# Designing a minibinder for an HNH nuclease domain-containing protein

The target is an HNH nuclease domain-containing protein from a Gammaproteobacteria bacterium.

Target sequence: MMTPRQQRLHAMTQQTHDSNCWIWQGQVSNSGYGRVMETQPDRSTKMVSAQTASYHAFVGAVPDGHLVRQRCGQRLCINPDHLELLAV

Starting binder: SDKEFEFLVPLDDNITVSGMGGPDGKAYAFINNKNGKPVFPGNDPDTDEPVTKEQVQKMIDYVDSYDSPNKDEAKAMLQALLDFIDEMEAEAQS

Modelled complex:
Amino acid sequence: MMTPRQQRLHAMTQQTHDSNCWIWQGQVSNSGYGRVMETQPDRSTKMVSAQTASYHAFVGAVPDGHLVRQRCGQRLCINPDHLELLAV
Amino acid sequence: SDKEFEFLVPLDDNITVSGMGGPDGKAYAFINNKNGKPVFPGNDPDTDEPVTKEQVQKMIDYVDSYDSPNKDEAKAMLQALLDFIDEMEAEAQS
Repeated sequence: MMTPRQQRLHAMTQQTHDSNCWIWQGQVSNSGYGRVMETQPDRSTKMVSAQTASYHAFVGAVPDGHLVRQRCGQRLCINPDHLELLAV
Repeated sequence: SDKEFEFLVPLDDNITVSGMGGPDGKAYAFINNKNGKPVFPGNDPDTDEPVTKEQVQKMIDYVDSYDSPNKDEAKAMLQALLDFIDEMEAEAQS
């Protein structure tokens, strides 16, 4: 059973049958990545990448010095099974 | 409150209007083609800055000039975003 946030993120995607990617349909950056608003624990809001928002909603926190990357190679995919942490 | 406001309205096969508003009264709105490039002047798809109500009104005017069967829906949702911003600001002041 998905949380309301998880449901909203999934609803903003089109799921592909062949790769099971969740292709982001919302705002797209100049670099071709999804962008979405995220409410922070202090109730402030900021724009974050759609894959980071999906990781937060489905998987957990992103440690300092890391970013979220698609292992599937699709920049617009936010399927949590296709996301990984990259140390930077 | 924990209210969030989000919408996405396609104007045609290539152009979408999207908007988002959060419980702190900040809002973001975009008119972009499906490759993410802006079609509305001054609407940087990479901005981290919230939109002002003046900018949202300019987007309404732009959408009004656009020839799309969905323009009335897009205008209504942008107006609802303005109303949401006012509601959240009023809650923060009370």

All structures and outcomes here are computed, and none has been measured in the laboratory.

## The binder's central strands and their connecting loop

What happens when binder Asp24 goes to Glu and Tyr28 to Ser?

Prediction: The variant is far less likely to bind, by the model, than the reference (the best design so far, here the starting one). It has no reliable placement on the target. In the reference, loop residue Asp24 hydrogen-bonds to target Thr45, and Tyr28, on the third strand, lies against target Met37 and Met47. A longer acid may overshoot its partner, and serine cannot cover the methionines.

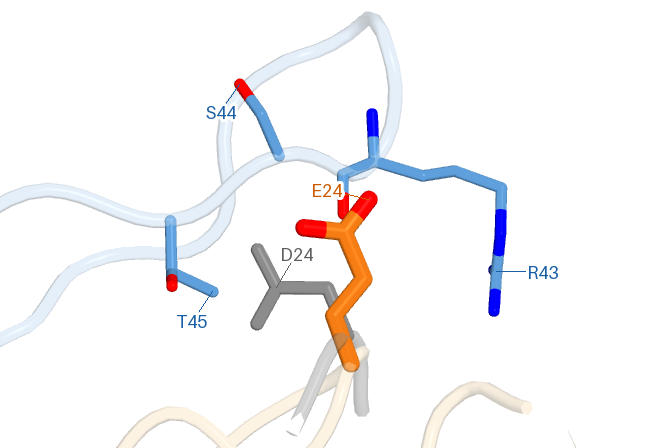
Binder Asp24 to Glu near target Arg43, Ser44 and Thr45, with the old side chain gray, the new one orange and target residues blue. These views use one predicted model apiece and draw its polar contacts as dashes; only those that persist from model to model count as bonds in the text.

What about Ser18 to Thr and Met20 to Glu, both on the second strand?

Prediction: Computed binding goes up sharply, and this variant becomes the reference. Ser18 only grazed target Gln27, whereas Thr18 rests on target Gly26. Met20 lay against target Val36, Met37 and Met47; Glu20 keeps the Met37 contact and hydrogen-bonds to its backbone. Binder Tyr28 also gains hydrogen bonds to target Thr45. Such directional bonds may fix the sheet more precisely than methionine packing did.

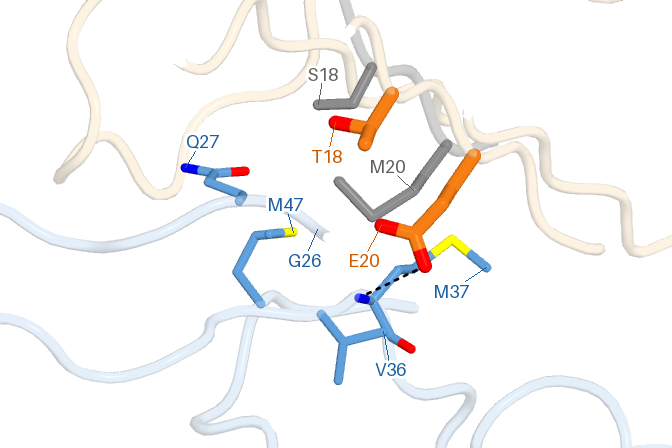
Binder Met20 to Glu and Ser18 to Thr, with target Gly26, Gln27, Val36, Met37 and Met47.

How does the binder respond to Asn32 to Thr with Ser68 to Ala?

Prediction: Predicted affinity is much lower. Asn32, on the third strand, hydrogen-bonded to the backbone of target Val28, but the shorter threonine makes no lasting contact. Binder Tyr28 also loses its bonds to target Thr45. Loop position 68 has no stable contact either way, so lost reach at 32 is the likelier cause.

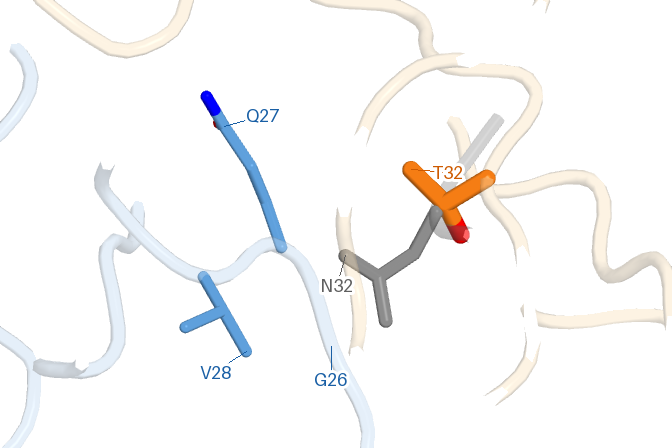
Binder Asn32 to Thr beside target Gly26, Gln27 and Val28.

## The first strand and the rest of the sheet

What follows from Glu6 to Ser and Ser94 to Gln?

Prediction: This variant is expected to be a stronger binder and takes over as the reference. Glu6, on the first strand, formed a salt bridge with target Arg8, which serine hardly reaches. However, binder Glu4 now packs against Arg8, Thr16 bonds to the backbone of target Gln25, and Thr18 shifts onto target Met12. Terminal residue 94 stays out of contact. Removing an acid next to Glu4 may let this edge settle better.

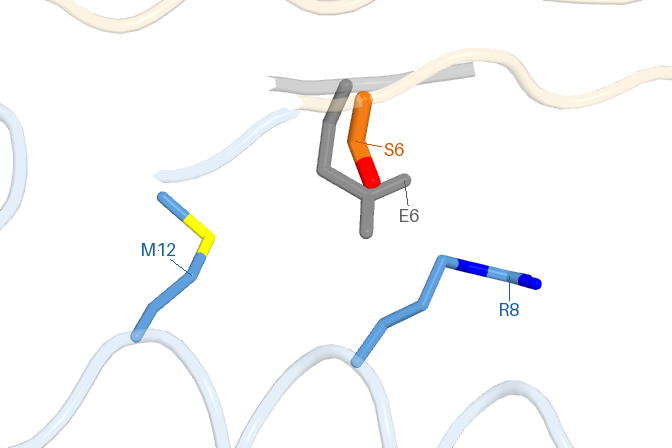
Binder Glu6 to Ser near target Arg8 and Met12.

Where do Ser1 to Asp, Ser6 to Tyr, Asp24 to Arg and Tyr28 to Phe lead?

Prediction: Computed binding drops steeply, and the model cannot settle on a bound arrangement. Ser1 and Ser6 only brushed target Arg43 and Arg8, respectively, while Asp24 and Tyr28 both hydrogen-bonded to target Thr45. Arginine reverses the charge at 24 and phenylalanine lacks the hydroxyl, so that anchor plausibly fails, although the edits cannot be separated.

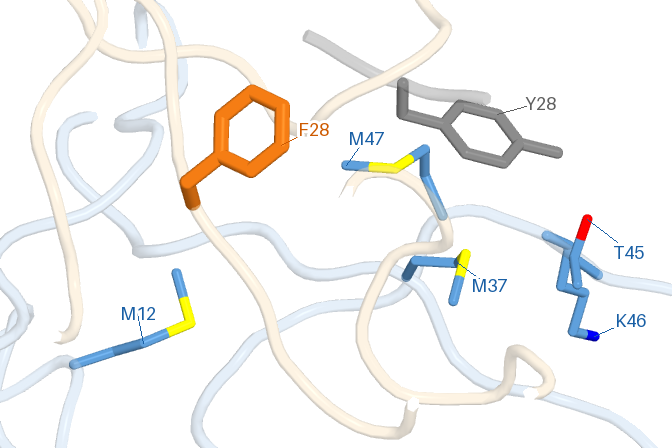
Binder Tyr28 to Phe, overlaid on the reference's pose, with target Met37, Thr45, Lys46 and Met47.

What do Pro10 to Lys, Asn32 to His, Asn43 to Gly and Thr47 to Ser do together?

Prediction: Predicted affinity is higher, so these edits carry forward into a new reference. Lys10, on the first strand, hydrogen-bonds to target Gln25, where proline made no steady contact. His32 gives up asparagine's bond to the backbone of target Gln27 but stays against Gly26. In the binder's long loop, position 43 remains out of contact and Ser47 keeps the backbone bond to target Arg35.

Binder Gly36 also pairs backbones with target Val28, and binder Asp44 bonds to target Asn30. The benefit may be spread across these contacts.

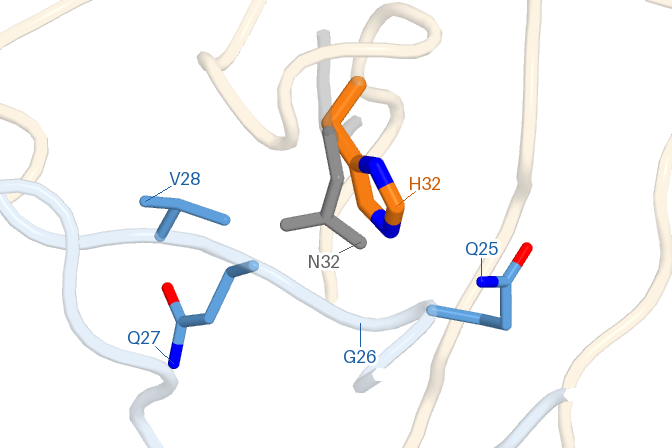
Binder Asn32 to His with target Gln25, Gly26, Gln27 and Val28.

How does a variant with Glu4 to Met, Ser6 to Pro, Gly22 to Asp and Phe30 to His fare?

Prediction: By the model, it is much less likely to bind, and no dependable complex emerges. Glu4, near the chain's start, formed salt bridges with target Arg5 and Arg8, which methionine cannot do. Proline may distort the first strand, Asp22 may crowd target Met37 and Thr45, and histidine alters the ring that lay on target Gln27. Any of these could contribute.

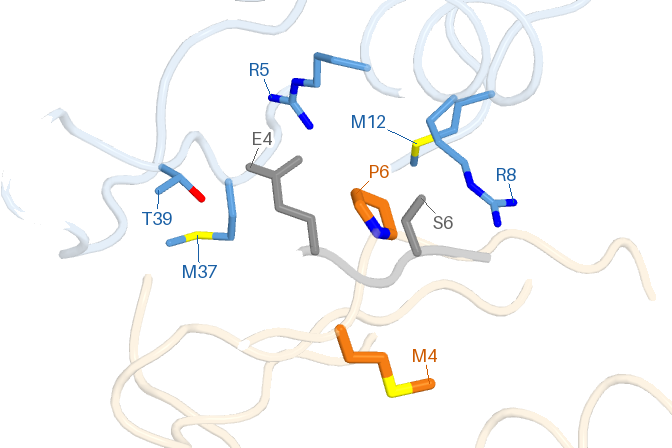
Binder Glu4 to Met and Ser6 to Pro, with target Arg5, Arg8, Met12, Met37 and Thr39.

## The loops and the target's helix

What is the effect of Ser6 to Leu with Asp46 to Thr?

Prediction: A much weaker binder is expected. Leu6 adds packing against target Arg8, Met12 and Val36. In the long loop, however, Thr46 merely touches target Asn30, where aspartate hydrogen-bonded to both side chain and backbone. Binder Asp44 and Pro45 let go of Asn30 too. The loosened loop probably outweighs the added packing.

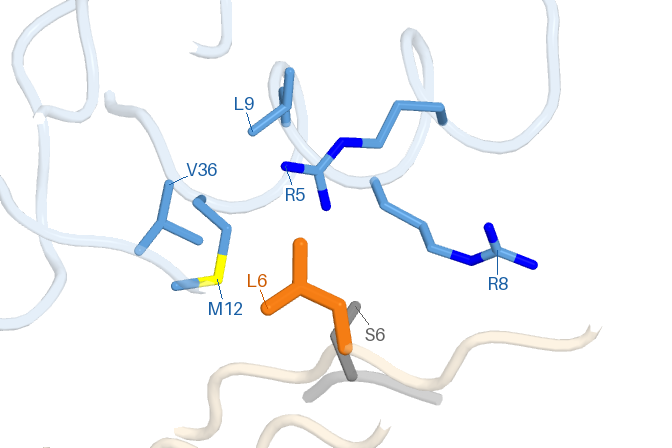
Binder Ser6 to Leu among target Arg5, Arg8, Leu9, Met12 and Val36.

What if Glu4 goes to Arg and Phe7 to Arg?

Prediction: Computed binding goes down a long way. Arg4 still hydrogen-bonds to target Thr39, but the salt bridges to target Arg5 and Arg8 vanish. Position 7 loses only a faint touch on target Met12. Positive charges facing an arginine-bearing helix are the likely problem.

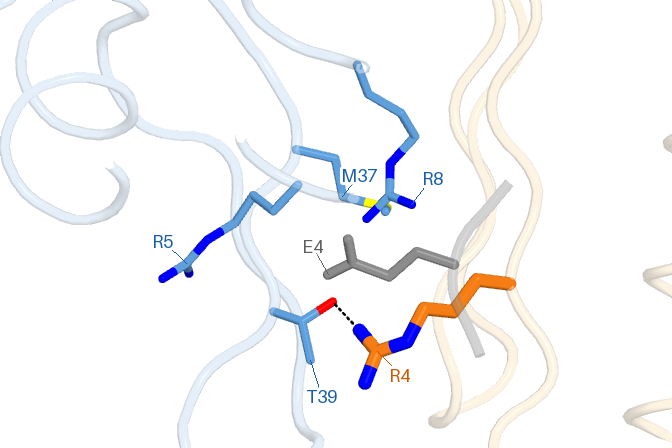
Binder Glu4 to Arg with target Arg5, Arg8, Met37 and Thr39.

How do the loop edits Pro23 to Val and Asp24 to Asn play out?

Prediction: Predicted affinity is far lower. Val23 keeps proline's contact with target Arg43 but loses target Thr39. Asn24, though similar in size to aspartate, only skims the target and no longer bonds to Thr45. The turn may need proline's rigidity, aspartate's charge, or both.

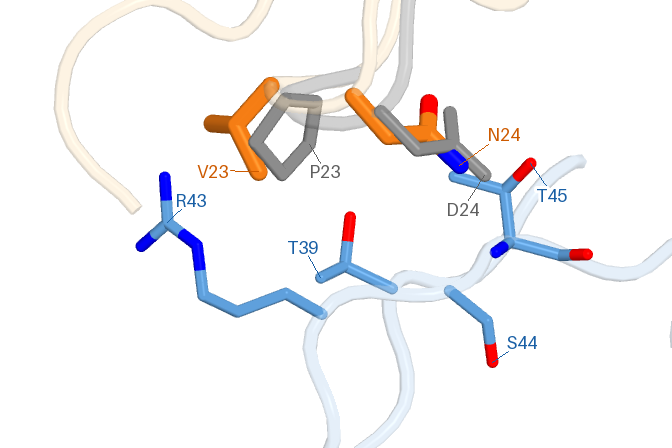
Binder Asp24 to Asn and Pro23 to Val, with target Thr39, Arg43, Ser44 and Thr45.

What comes of Phe7 to Asn and Lys10 to Glu?

Prediction: The model rates this variant less likely to bind. Glu10 falls short of lysine's hydrogen bond to target Gln25, and Asn7 loses the light contact with target Met12. Binder Glu4 also drops its salt bridge to target Arg5. Lysine's long, hydrogen-donating side chain may suit Gln25 better.

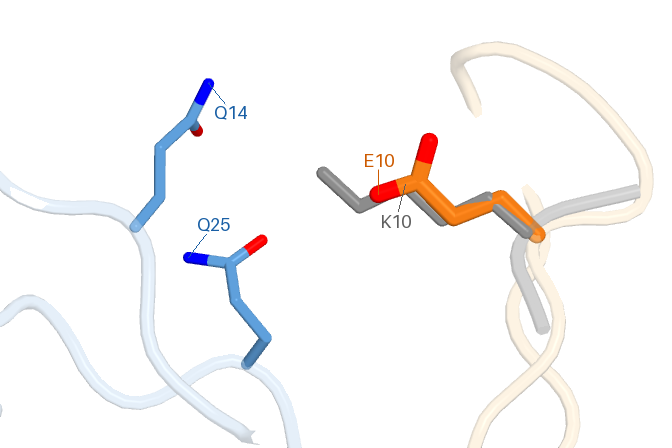
Binder Lys10 to Glu near target Gln14 and Gln25.

## Around the target's methionines, arginines and Asn30

What results from Ser6 to Ala, Gly21 to Ala, Tyr28 to Phe and Lys75 to Ile?

Prediction: Computed binding goes down. Phe28 still covers target Met37 and Met47 but cannot hydrogen-bond to target Thr45. The alanines remain marginal contacts, and position 75, in a binder helix, has no steady contact. The missing hydroxyl is the clearest change, though it is not tested alone.

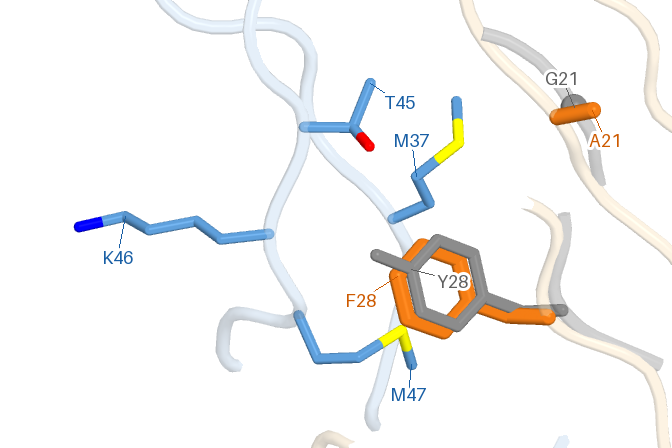
Binder Tyr28 to Phe and Gly21 to Ala, with target Met37, Thr45, Lys46 and Met47.

What happens if Ser6 returns to Glu and Ser47 to Thr?

Prediction: The variant is expected to be a far weaker binder. Glu6 regains its salt bridge with target Arg8, but binder Glu4 loses target Arg5 and Met37. Thr47 keeps the backbone bond to target Arg35, while binder Pro45 leaves target Ser29. The neighbouring acids may compete, though the contacts do not fully explain so large a drop.

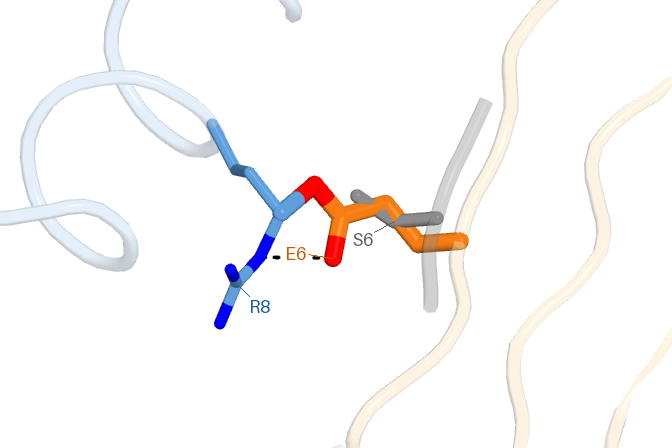
Binder Ser6 to Glu facing target Arg8.

What about Glu4 to Lys with Asp44 to Ser?

Prediction: Predicted affinity falls sharply. Lys4 holds none of glutamate's contacts with target Arg5, Arg8, Met37 and Thr39, consistent with charge repulsion. Binder Ser44 loses aspartate's hydrogen bond to target Asn30, so separate parts of the interface suffer at once.

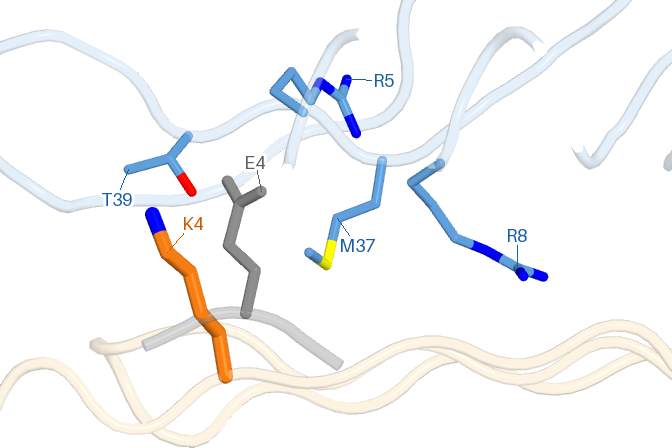
Binder Glu4 to Lys with target Arg5, Arg8, Met37 and Thr39.

How does the design take Ser6 to Met and Phe30 to Trp?

Prediction: Computed binding is essentially unchanged, and the reference stays. Met6 packs against target Arg8, Met12 and Val36. Trp30 keeps phenylalanine's contact with target Gln27 and adds a hydrogen bond. These extra contacts bring no net gain. Since Met6 touches the same residues as Leu6 did, Asp46 to Thr looks the likelier cause of that earlier drop.

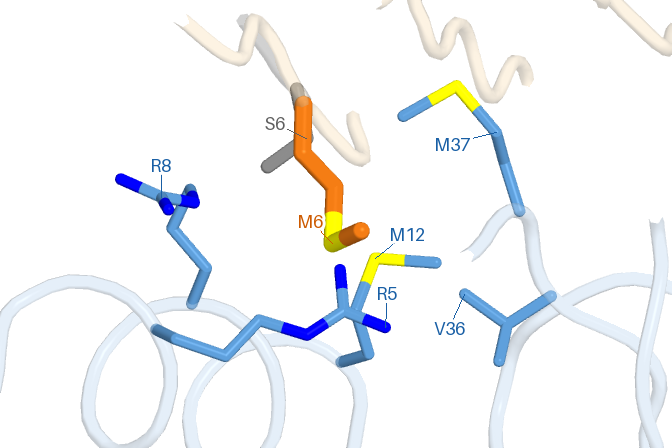
Binder Ser6 to Met among target Arg5, Arg8, Met12, Val36 and Met37.

What follows from Glu4 to Ala, Asp44 to Asn, Pro45 to Lys and Asp46 to Glu?

Prediction: A weaker binder is expected. Ala4 forms no salt bridges, binder Asn44 leaves target Asn30, and binder Lys45 loses proline's hold on target Ser29, Asn30 and Arg35. Glu46 preserves the hydrogen bonds to Asn30. That, and the absence of a positive charge at 4, may explain why the decline is only moderate.

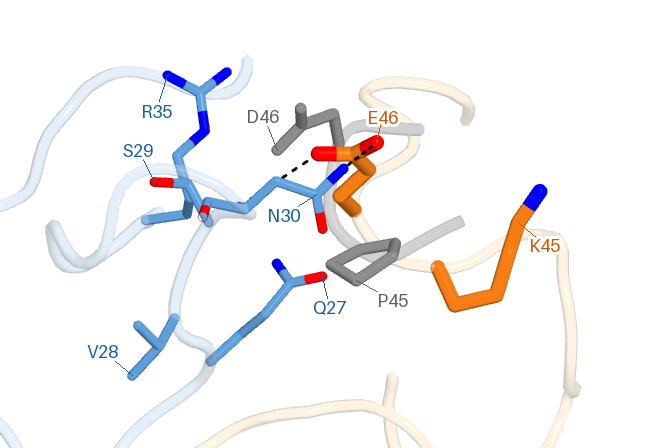
Binder Asp46 to Glu and Pro45 to Lys, with target Gln27, Val28, Ser29, Asn30 and Arg35.

## What the target asks of a binder

The best design overall carries Glu6 to Ser, Pro10 to Lys, Ser18 to Thr, Met20 to Glu, Asn32 to His, Asn43 to Gly, Thr47 to Ser and Ser94 to Gln. Its predicted affinity is far higher than the starting design's, and its interface is modelled with confidence.

Final binder: SDKEFSFLVKLDDNITVTGEGGPDGKAYAFIHNKNGKPVFPGGDPDSDEPVTKEQVQKMIDYVDSYDSPNKDEAKAMLQALLDFIDEMEAEAQQ

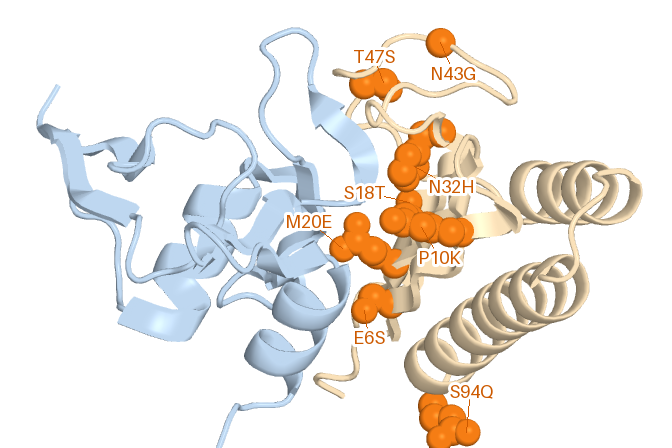
The final complex, with the target pale blue, the binder pale orange and side chains that differ from the start as orange spheres.

The predictions favor acids at the binder's edges: Glu4 facing target Arg5 and Arg8, Asp24 beside Pro23 bonding to target Thr45, and Asp44 and Asp46 around Pro45 holding target Asn30. Binder Asp48, never edited, pairs with target Arg35.

Across the sheet, they favor side chains that combine packing with hydrogen bonding, notably Glu20 at target Met37 and Tyr28 at target Met37, Met47 and Thr45. Binder Lys10 reaches target Gln25, Thr18 and the unedited Leu8 cover target Met12, and rings at binder positions 30 and 32 lie on target Gln27 and Gly26. Serine suffices at position 6, and methionine appears tolerated.

The predictions disfavor a positive charge at binder position 4, a second acid at 6, replacing Asp24, removing the Tyr28 hydroxyl, and threonine at 32 or 46. Because every variant combines edits, these preferences remain inferences.